A nanobody against a peptidylprolyl isomerase

The starting design is a nanobody that meets its target, a peptidylprolyl isomerase, through all three CDR loops. Structures and outcomes here are computed rather than measured.

Target sequence: MGVTKETITPGNGTNYPKPGDTVTMHYTGTLENGKKFDSSRDRNEYFVTKIGVGKVIKGWDEGVPQMSLGERAKLTITPDYGYGAAGVGNGLIPGNATLIFDVELIKIN

Starting nanobody: QVQLQESGGGLVQSGGSLRLSCAASRNISDLSVMGWYRQAPGNQRELVASINKLGIIKYVDSVKGRFTISRDIAENTVYLQMNSLNPEDTAVYYCKGELIRGLEIDSYWGKGTQVTVSS

The predicted pose of the binder on its target:
């Protein structure tokens, strides 16, 4: 599986995002070595996007719908579900990187 | 959104130096990549130099060894030190910031500052 979810704080267990839903989240992304490459929490700004429609990396599109409203979870994402062999950001995320995201699902629609 | 304001352009003789500054309206440590682009009349805008959140730097070959990009996070400012200028460096120089979130890249551009190098 290209994404694995480990729950940190349970959500409500009933409301899950569906493809096309707008989700409001916080996230912190790190590489396997612990190096942080991005965080909405550092910007003090929620991340809002449509889920399940290819606007975000595949690991998010498949991992976030497994989270219920209010859940905080660690998503571990293989490179093929992330930014692949090319990476992104001029080396910000190197090629073939496994990504670790601490994600909190704040709001659905 | 992010507002970017360039300064430091002007007229300089060949062999001279200029330092460009790009002041940002918010914390530049929030942005994934910042950089300088330039556009001469009749040409497309081209990358000159970039620096990402981790401090990784890229230069176009024509400016390597002559230009230095740097940033001051406390002042929310990115700099381009331009040494050994020649007339081919004449262009409008633009500051760019990028925020990469998933597959979306949001871009923010300054208004540009003119650099003119006389022979």
């Amino acid at each position: 599986m290209g994404v694995t979810k480990e729950t940190i704080t349970p959500g409500n267990g009933t409301n899950y995002p569906k493809p096309g839903d707008t989700v409001t989240m916080h996230y912190t992304g790190t590489l396997e070595n612990g190096k942080k490459f991005d965080s909405s929490r550092d910007r003090n700004e929620y991340f809002v996007t449509k889920i399940g429609v290819g606007k975000v990396i595949k690991g998010w599109d498949e991992g976030v719908p497994q989270m219920s409203l209010g859940e905080r979870a660690k998503l571990t994402i293989t490179p093929d579900y992330g930014y692949g062999a090319a990476g992104v950001g001029n080396g910000l995320i190197p090629g073939n990187a496994t990504l670790i995201f601490d994600v909190e699902l704040i709001k659905i629609n | 959104q992010v507002q970017l304001q360039e300064s430091g352009g002007g007229l300089v003789q060949s062999g001279g130096s200029l330092r460009l500054s790009c002041a940002a309206s918010r914390n530049i440590s929030d942005l994934s990549v910042m950089g300088w682009y330039r556009q001469a009349p009749g040409n497309q805008r081209e990358l000159v130099a970039s620096i990402n959140k981790l401090g990784i730097i890229k230069y176009v070959d024509s400016v390597k060894g002559r230009f230095t990009i740097s940033r001051d996070i406390a002042e929310n400012t990115v700099y381009l030190q331009m040494n050994s200028l020649n007339p081919e460096d004449t262009a409008v120089y633009y500051c760019k910031g990028e925020l990469i979130r998933g597959l979306e890249i949001d871009s923010y551009w300054g208004k540009g500052t003119q650099v003119t190098v006389s022979s």

Numbering is sequential along each chain and follows no antibody scheme. In CDR1, Arg26 forms a salt bridge with target Glu45, and Asp30 rests against target Arg43. CDR2 lies along the target's Gly89–Leu92 loop. In CDR3, Arg101 touches target Phe47, Gly102 makes a backbone hydrogen bond to target Tyr83, and Leu103 covers target Lys55, Val56 and Ile57. Each mutant is compared with the parent sequence, the best design so far.

1. How does Leu54→Lys/Ile56→Leu/Arg101→Tyr affect this binder? It probably underperforms the parent sequence. The original residues touch target Leu92, Gly91 and Phe47, respectively. The mutant cannot be placed reliably on the target, so its contacts are unknown and no single edit can be blamed.

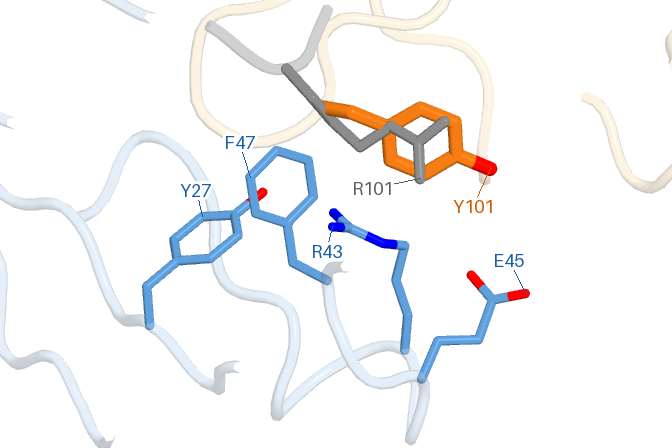
Arg101→Tyr near target Tyr27, Arg43, Glu45 and Phe47, with the old side chain gray, the new one orange and the target's residues blue. Dashes in these pictures mark polar contacts in a single prediction; a bond that most other predictions lack is treated as absent in the text.

2. Is Ser50→His/Lys53→Arg/Ile100→Tyr an upgrade or a downgrade? A large predicted downgrade. In the parent sequence, Ser50 hydrogen-bonds to target Asn90, Lys53 pairs with target Asp38, and Ile100 touches target Val88. Every replacement is bulkier, so crowding is plausible, but the mutant's position is too uncertain to tell.

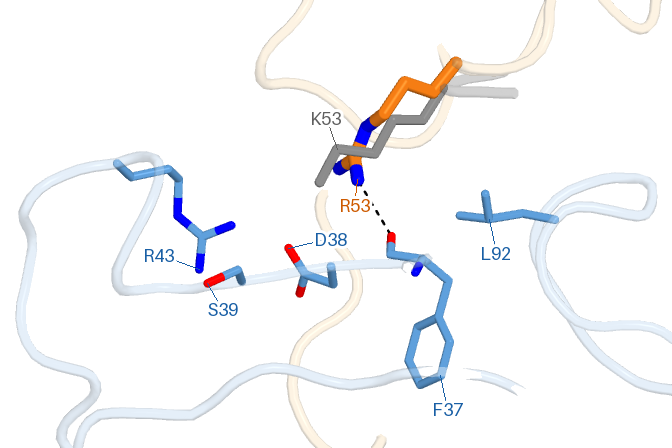
Lys53→Arg near target Phe37, Asp38, Arg43 and Leu92.

3. What happens when the binder carries Arg26→Phe/Asn52→Tyr? Binding probably deteriorates sharply. Phenylalanine cannot keep the salt bridge to target Glu45, and tyrosine may be too large where Asn52 hydrogen-bonds to the backbone of target Gly89 and Asn90. No dependable arrangement emerges to check either idea.

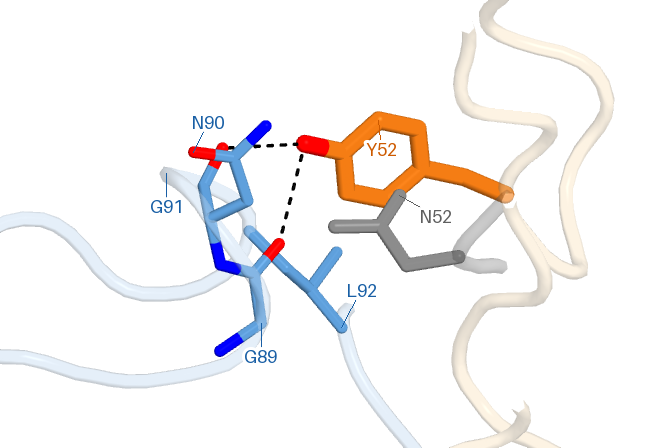
Asn52→Tyr beside the target's Gly89–Leu92 loop.

4. How does the Gly102→Leu/Leu103→Lys mutant bind? Far more tightly, by prediction, and it becomes the parent sequence. Leu102 keeps the backbone bond to target Tyr83 and reaches into a pocket of target Tyr27, Phe47, Val56, Ile57, Trp60 and Phe101. Lys103 preserves leucine's contacts and adds a hydrogen bond to the backbone of target Gly54, while Arg101 now touches target Arg43. Burying leucine among greasy side chains is an attractive explanation, though the edits are not separated.

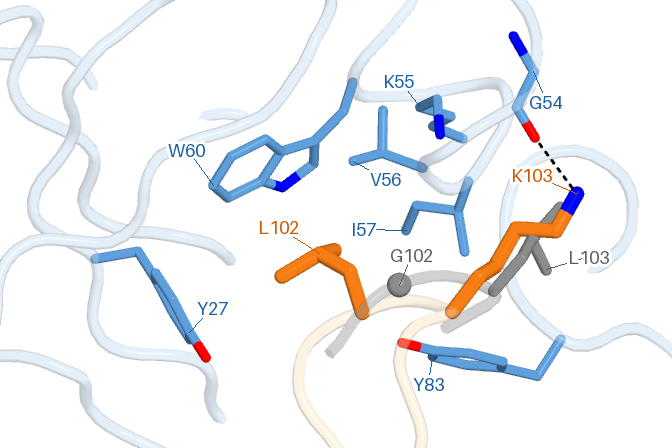
Gly102→Leu/Leu103→Lys among target Tyr27, Gly54, Val56, Ile57, Trp60 and Tyr83.

5. How does Asp30→Asn/Gly55→Asp/Ser107→Glu fare? It probably outperforms the parent sequence, and all three edits are carried forward. Asn30 touches target Arg43 as aspartate does, binder positions 55 and 107 make no lasting contact before or after, and Arg26 loses its salt bridge. The contacts do not explain this gain.

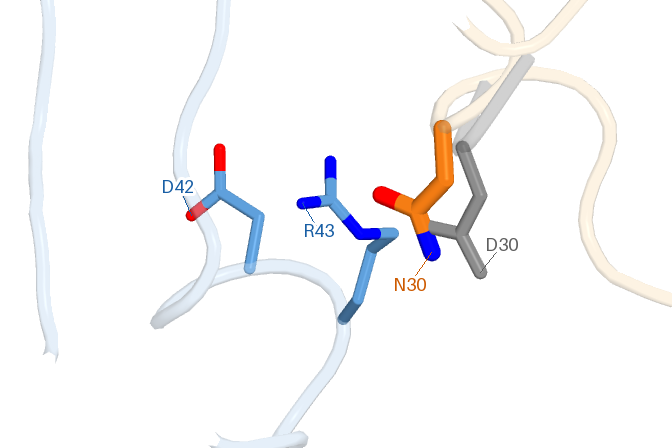
Asp30→Asn beside target Asp42 and Arg43.

6. Is Arg101→Gln a step up or down? A predicted step down, so arginine stays. Glutamine still touches target Arg43 and Phe47 and removes a close pairing of positive charges, but binder Leu54 loses contact with target Lys35. Arginine's longer side chain may seat the binder well enough to outweigh the repulsion.

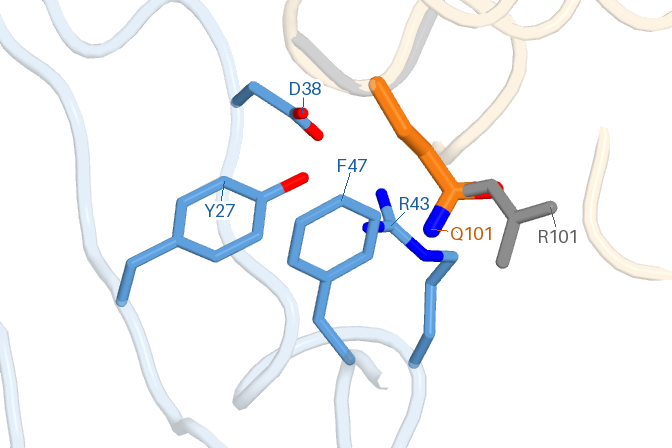
Arg101→Gln near target Tyr27, Asp38, Arg43 and Phe47.

7. What does Asn30→Asp/Asn52→His/Lys103→Leu do to binding? It probably deteriorates a great deal. Asp30 still touches target Arg43. His52 lies against target Gly91 and Leu92 without asparagine's hydrogen bonds, and binder Ile56 loses target Gly91. Leu103 gains contact with target Tyr83 but gives up the bond to target Gly54. Any of the edits could contribute.

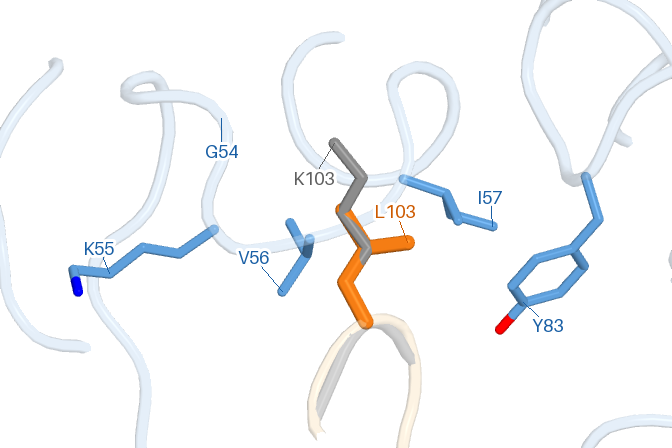
Lys103→Leu beside target Gly54, Lys55, Val56, Ile57 and Tyr83.

8. How tightly does the Asn30→Leu mutant bind? About as tightly as the parent sequence, by prediction, so asparagine stays. Leucine touches target Asp42 as well as Arg43, and the salt bridge from binder Arg26 returns. Added contacts need not bring a better outcome.

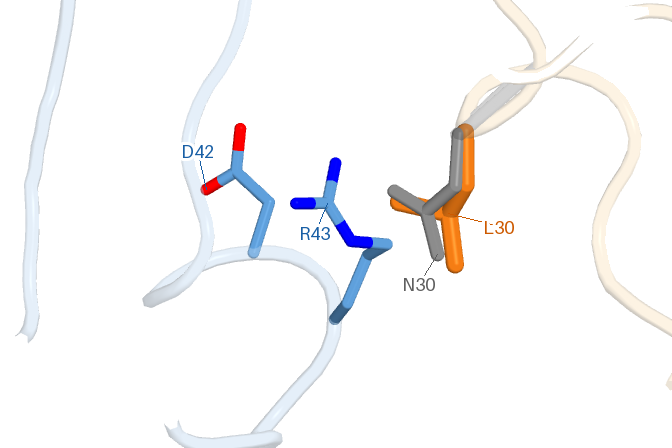
Asn30→Leu beside target Asp42 and Arg43.

9. How does Lys58→Asn compare with the parent sequence? It probably matches it, and the edit is not kept. Lysine rests against target Asn90, whereas the shorter asparagine only grazes it, and Arg26 again recovers its salt bridge. Either these changes offset each other or neither matters much.

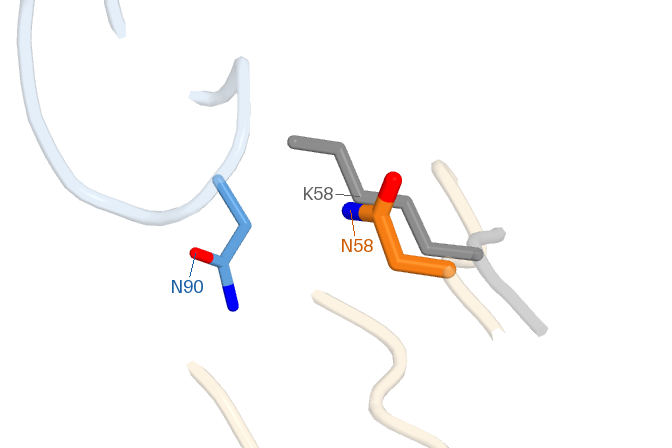
Lys58→Asn beside target Asn90.

10. Is Leu102→Phe an upgrade or a downgrade? A predicted downgrade. Phenylalanine touches the same pocket residues and keeps the bond to target Tyr83, but binder Lys103 loses target Ile57. An aromatic lining seems to invite a ring, yet this larger, stiffer group may displace its neighbor.

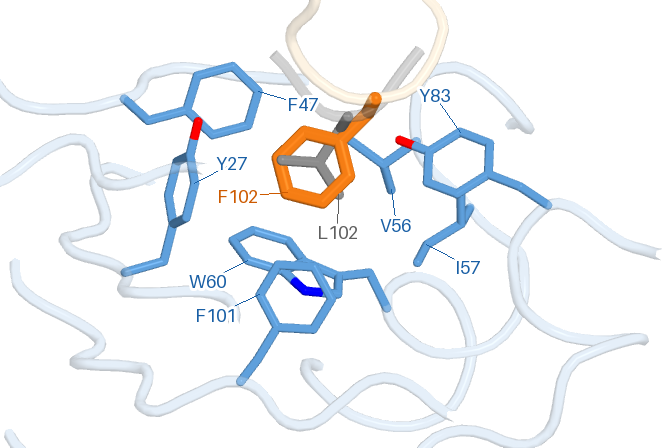
Leu102→Phe among target Tyr27, Phe47, Val56, Ile57, Trp60 and Phe101.

11. What happens with Ile56→Val? Binding probably improves, and this mutant becomes the parent sequence. Both side chains touch target Gly91, so the contacts offer no explanation. Valine, one carbon smaller, may simply sit more comfortably against the loop's backbone.

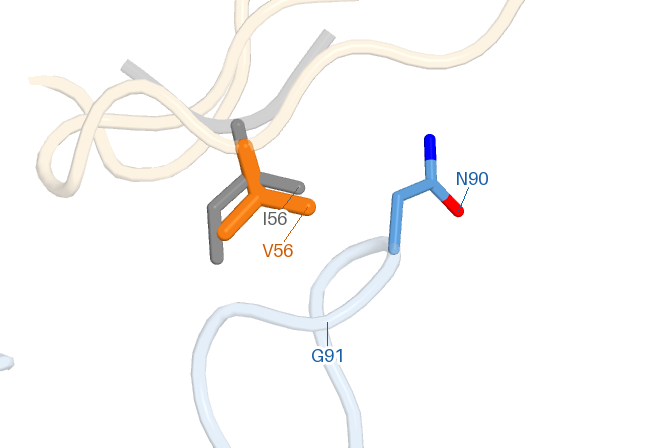
Ile56→Val beside target Asn90 and Gly91.

12. How does the Lys53→Val/Leu102→Trp mutant bind? Much more weakly, by prediction, and without a trustworthy placement. Lys53 in the parent sequence lies against target Phe37 and Leu92, which valine may be too short to reach. Tryptophan may overfill the pocket, consistent with the phenylalanine result, but neither edit is isolated.

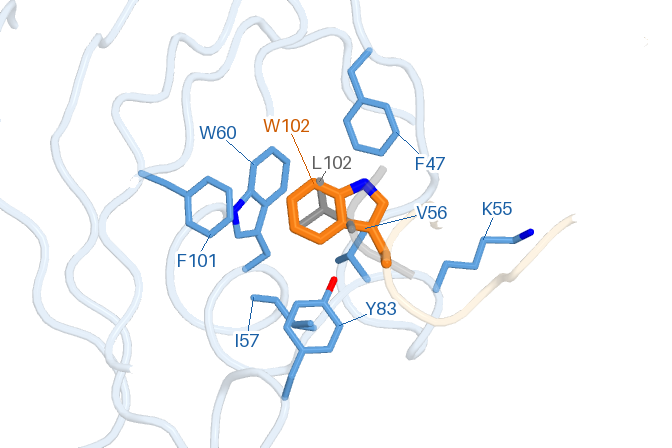
Leu102→Trp near target Phe47, Val56, Ile57, Trp60, Tyr83 and Phe101.

13. What is the effect of Asn30→Gly/Ser50→Asn? The mutant probably falls far short of the parent sequence. Gly30 scarcely reaches target Arg43. Asn50 keeps serine's hydrogen bond to target Asn90 and presses against that residue, while binder Leu54 and Val56 lose target Lys35 and Gly91. Extra bulk may shift CDR2, or glycine may loosen CDR1.

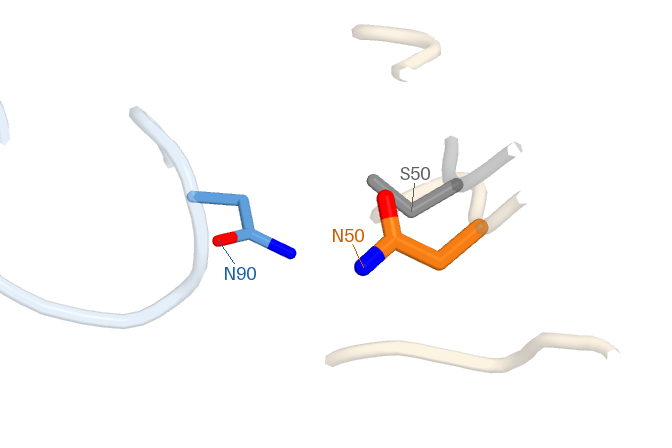
Ser50→Asn beside target Asn90.

14. Is Asn52→Met/Leu102→Phe a gain or a loss? A large predicted loss, with the mutant's position left unresolved. Phenylalanine is already unfavorable alone in the pocket. Methionine may add to the cost by putting a long side chain where asparagine fits against the target's Gly89–Leu92 loop.

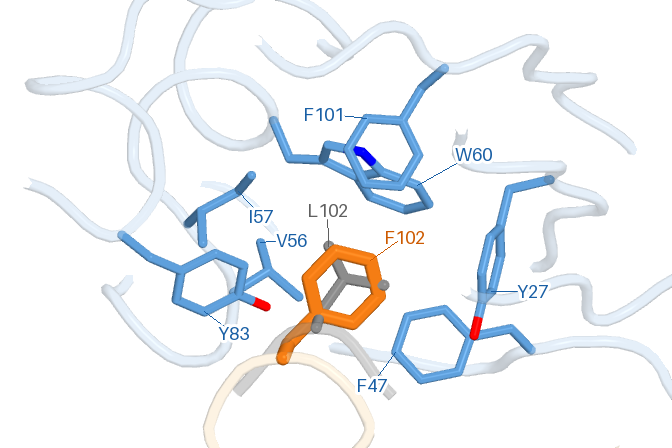
Leu102→Phe near target Tyr27, Phe47, Trp60, Tyr83 and Phe101.

15. What happens when the binder carries Arg101→Gly? Binding probably deteriorates sharply. Glycine makes a backbone hydrogen bond to target Tyr83 but abandons target Arg43 and Phe47. Binder Asn52, Val56 and Leu99 also lose contact with target Leu92, Gly91 and Arg43, respectively. Together with the glutamine result, this suggests that a long side chain here steadies the wider interface.

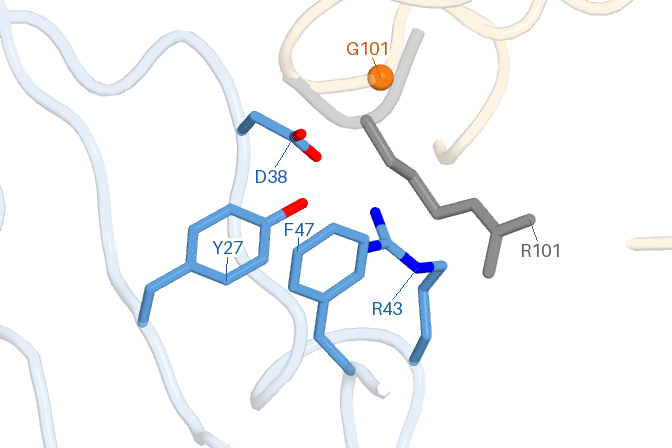
Arg101→Gly near target Tyr27, Asp38, Arg43 and Phe47.

16. How does the Asn52→Thr mutant bind? More tightly, by prediction, and the edit is kept. Threonine gives up the hydrogen bonds to target Gly89 and Asn90 but still touches target Leu92, while binder Leu54 gains target Phe37. A compact side chain may let CDR2 settle closer, which would fit the poor showing of mutants carrying tyrosine, histidine or methionine here, though those all have other edits.

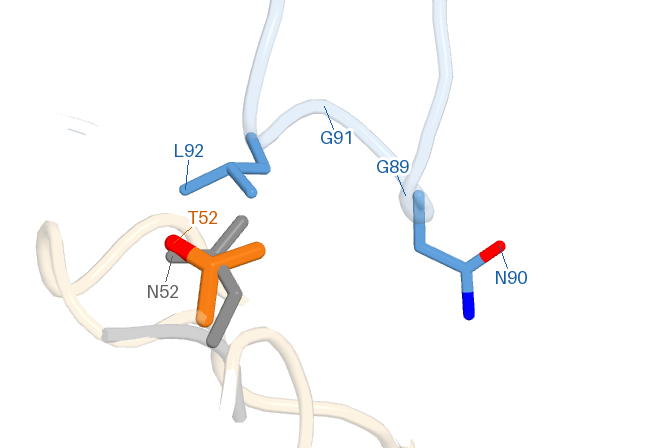
Asn52→Thr beside target Gly89, Asn90, Gly91 and Leu92.

The best design overall carries Asp30→Asn/Asn52→Thr/Gly55→Asp/Ile56→Val/Gly102→Leu/Leu103→Lys/Ser107→Glu. Its interface is modelled with confidence, and it is predicted to bind far better than the start.

Final nanobody: QVQLQESGGGLVQSGGSLRLSCAASRNISNLSVMGWYRQAPGNQRELVASITKLDVIKYVDSVKGRFTISRDIAENTVYLQMNSLNPEDTAVYYCKGELIRLKEIDEYWGKGTQVTVSS

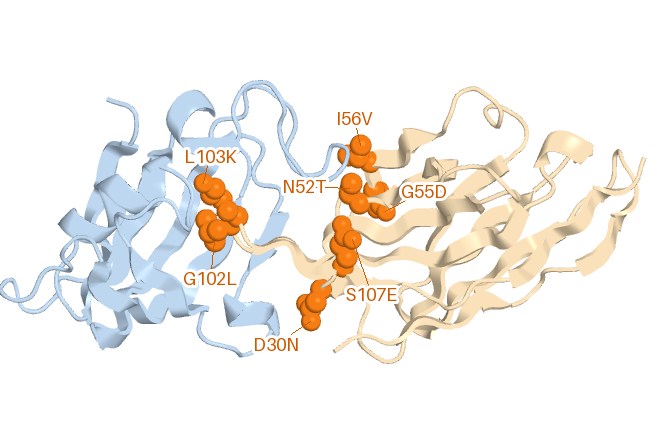
The whole final complex, with the target pale blue, the binder pale orange and side chains that differ from the start as orange spheres.

So what does this target want? The predictions favor a CDR3 that fills the hydrophobic pocket around target Trp60 with leucine at binder position 102, flanked by long side chains: Arg101 against target Arg43 and Phe47, and Lys103 along target Gly54–Ile57. In CDR2 they favor compact Thr52 and Val56 against the target's Gly89–Leu92 loop. The best design also retains Ser50 bonding to target Asn90, and Lys53 and Leu54 against target Phe37 and Leu92, though none is tested alone. Binder positions 30 and 58 tolerate some change, and the Arg26 salt bridge appears dispensable. The predictions argue against aromatic rings at binder position 102, shortening position 101 and, less certainly, adding bulk at positions 50 and 52.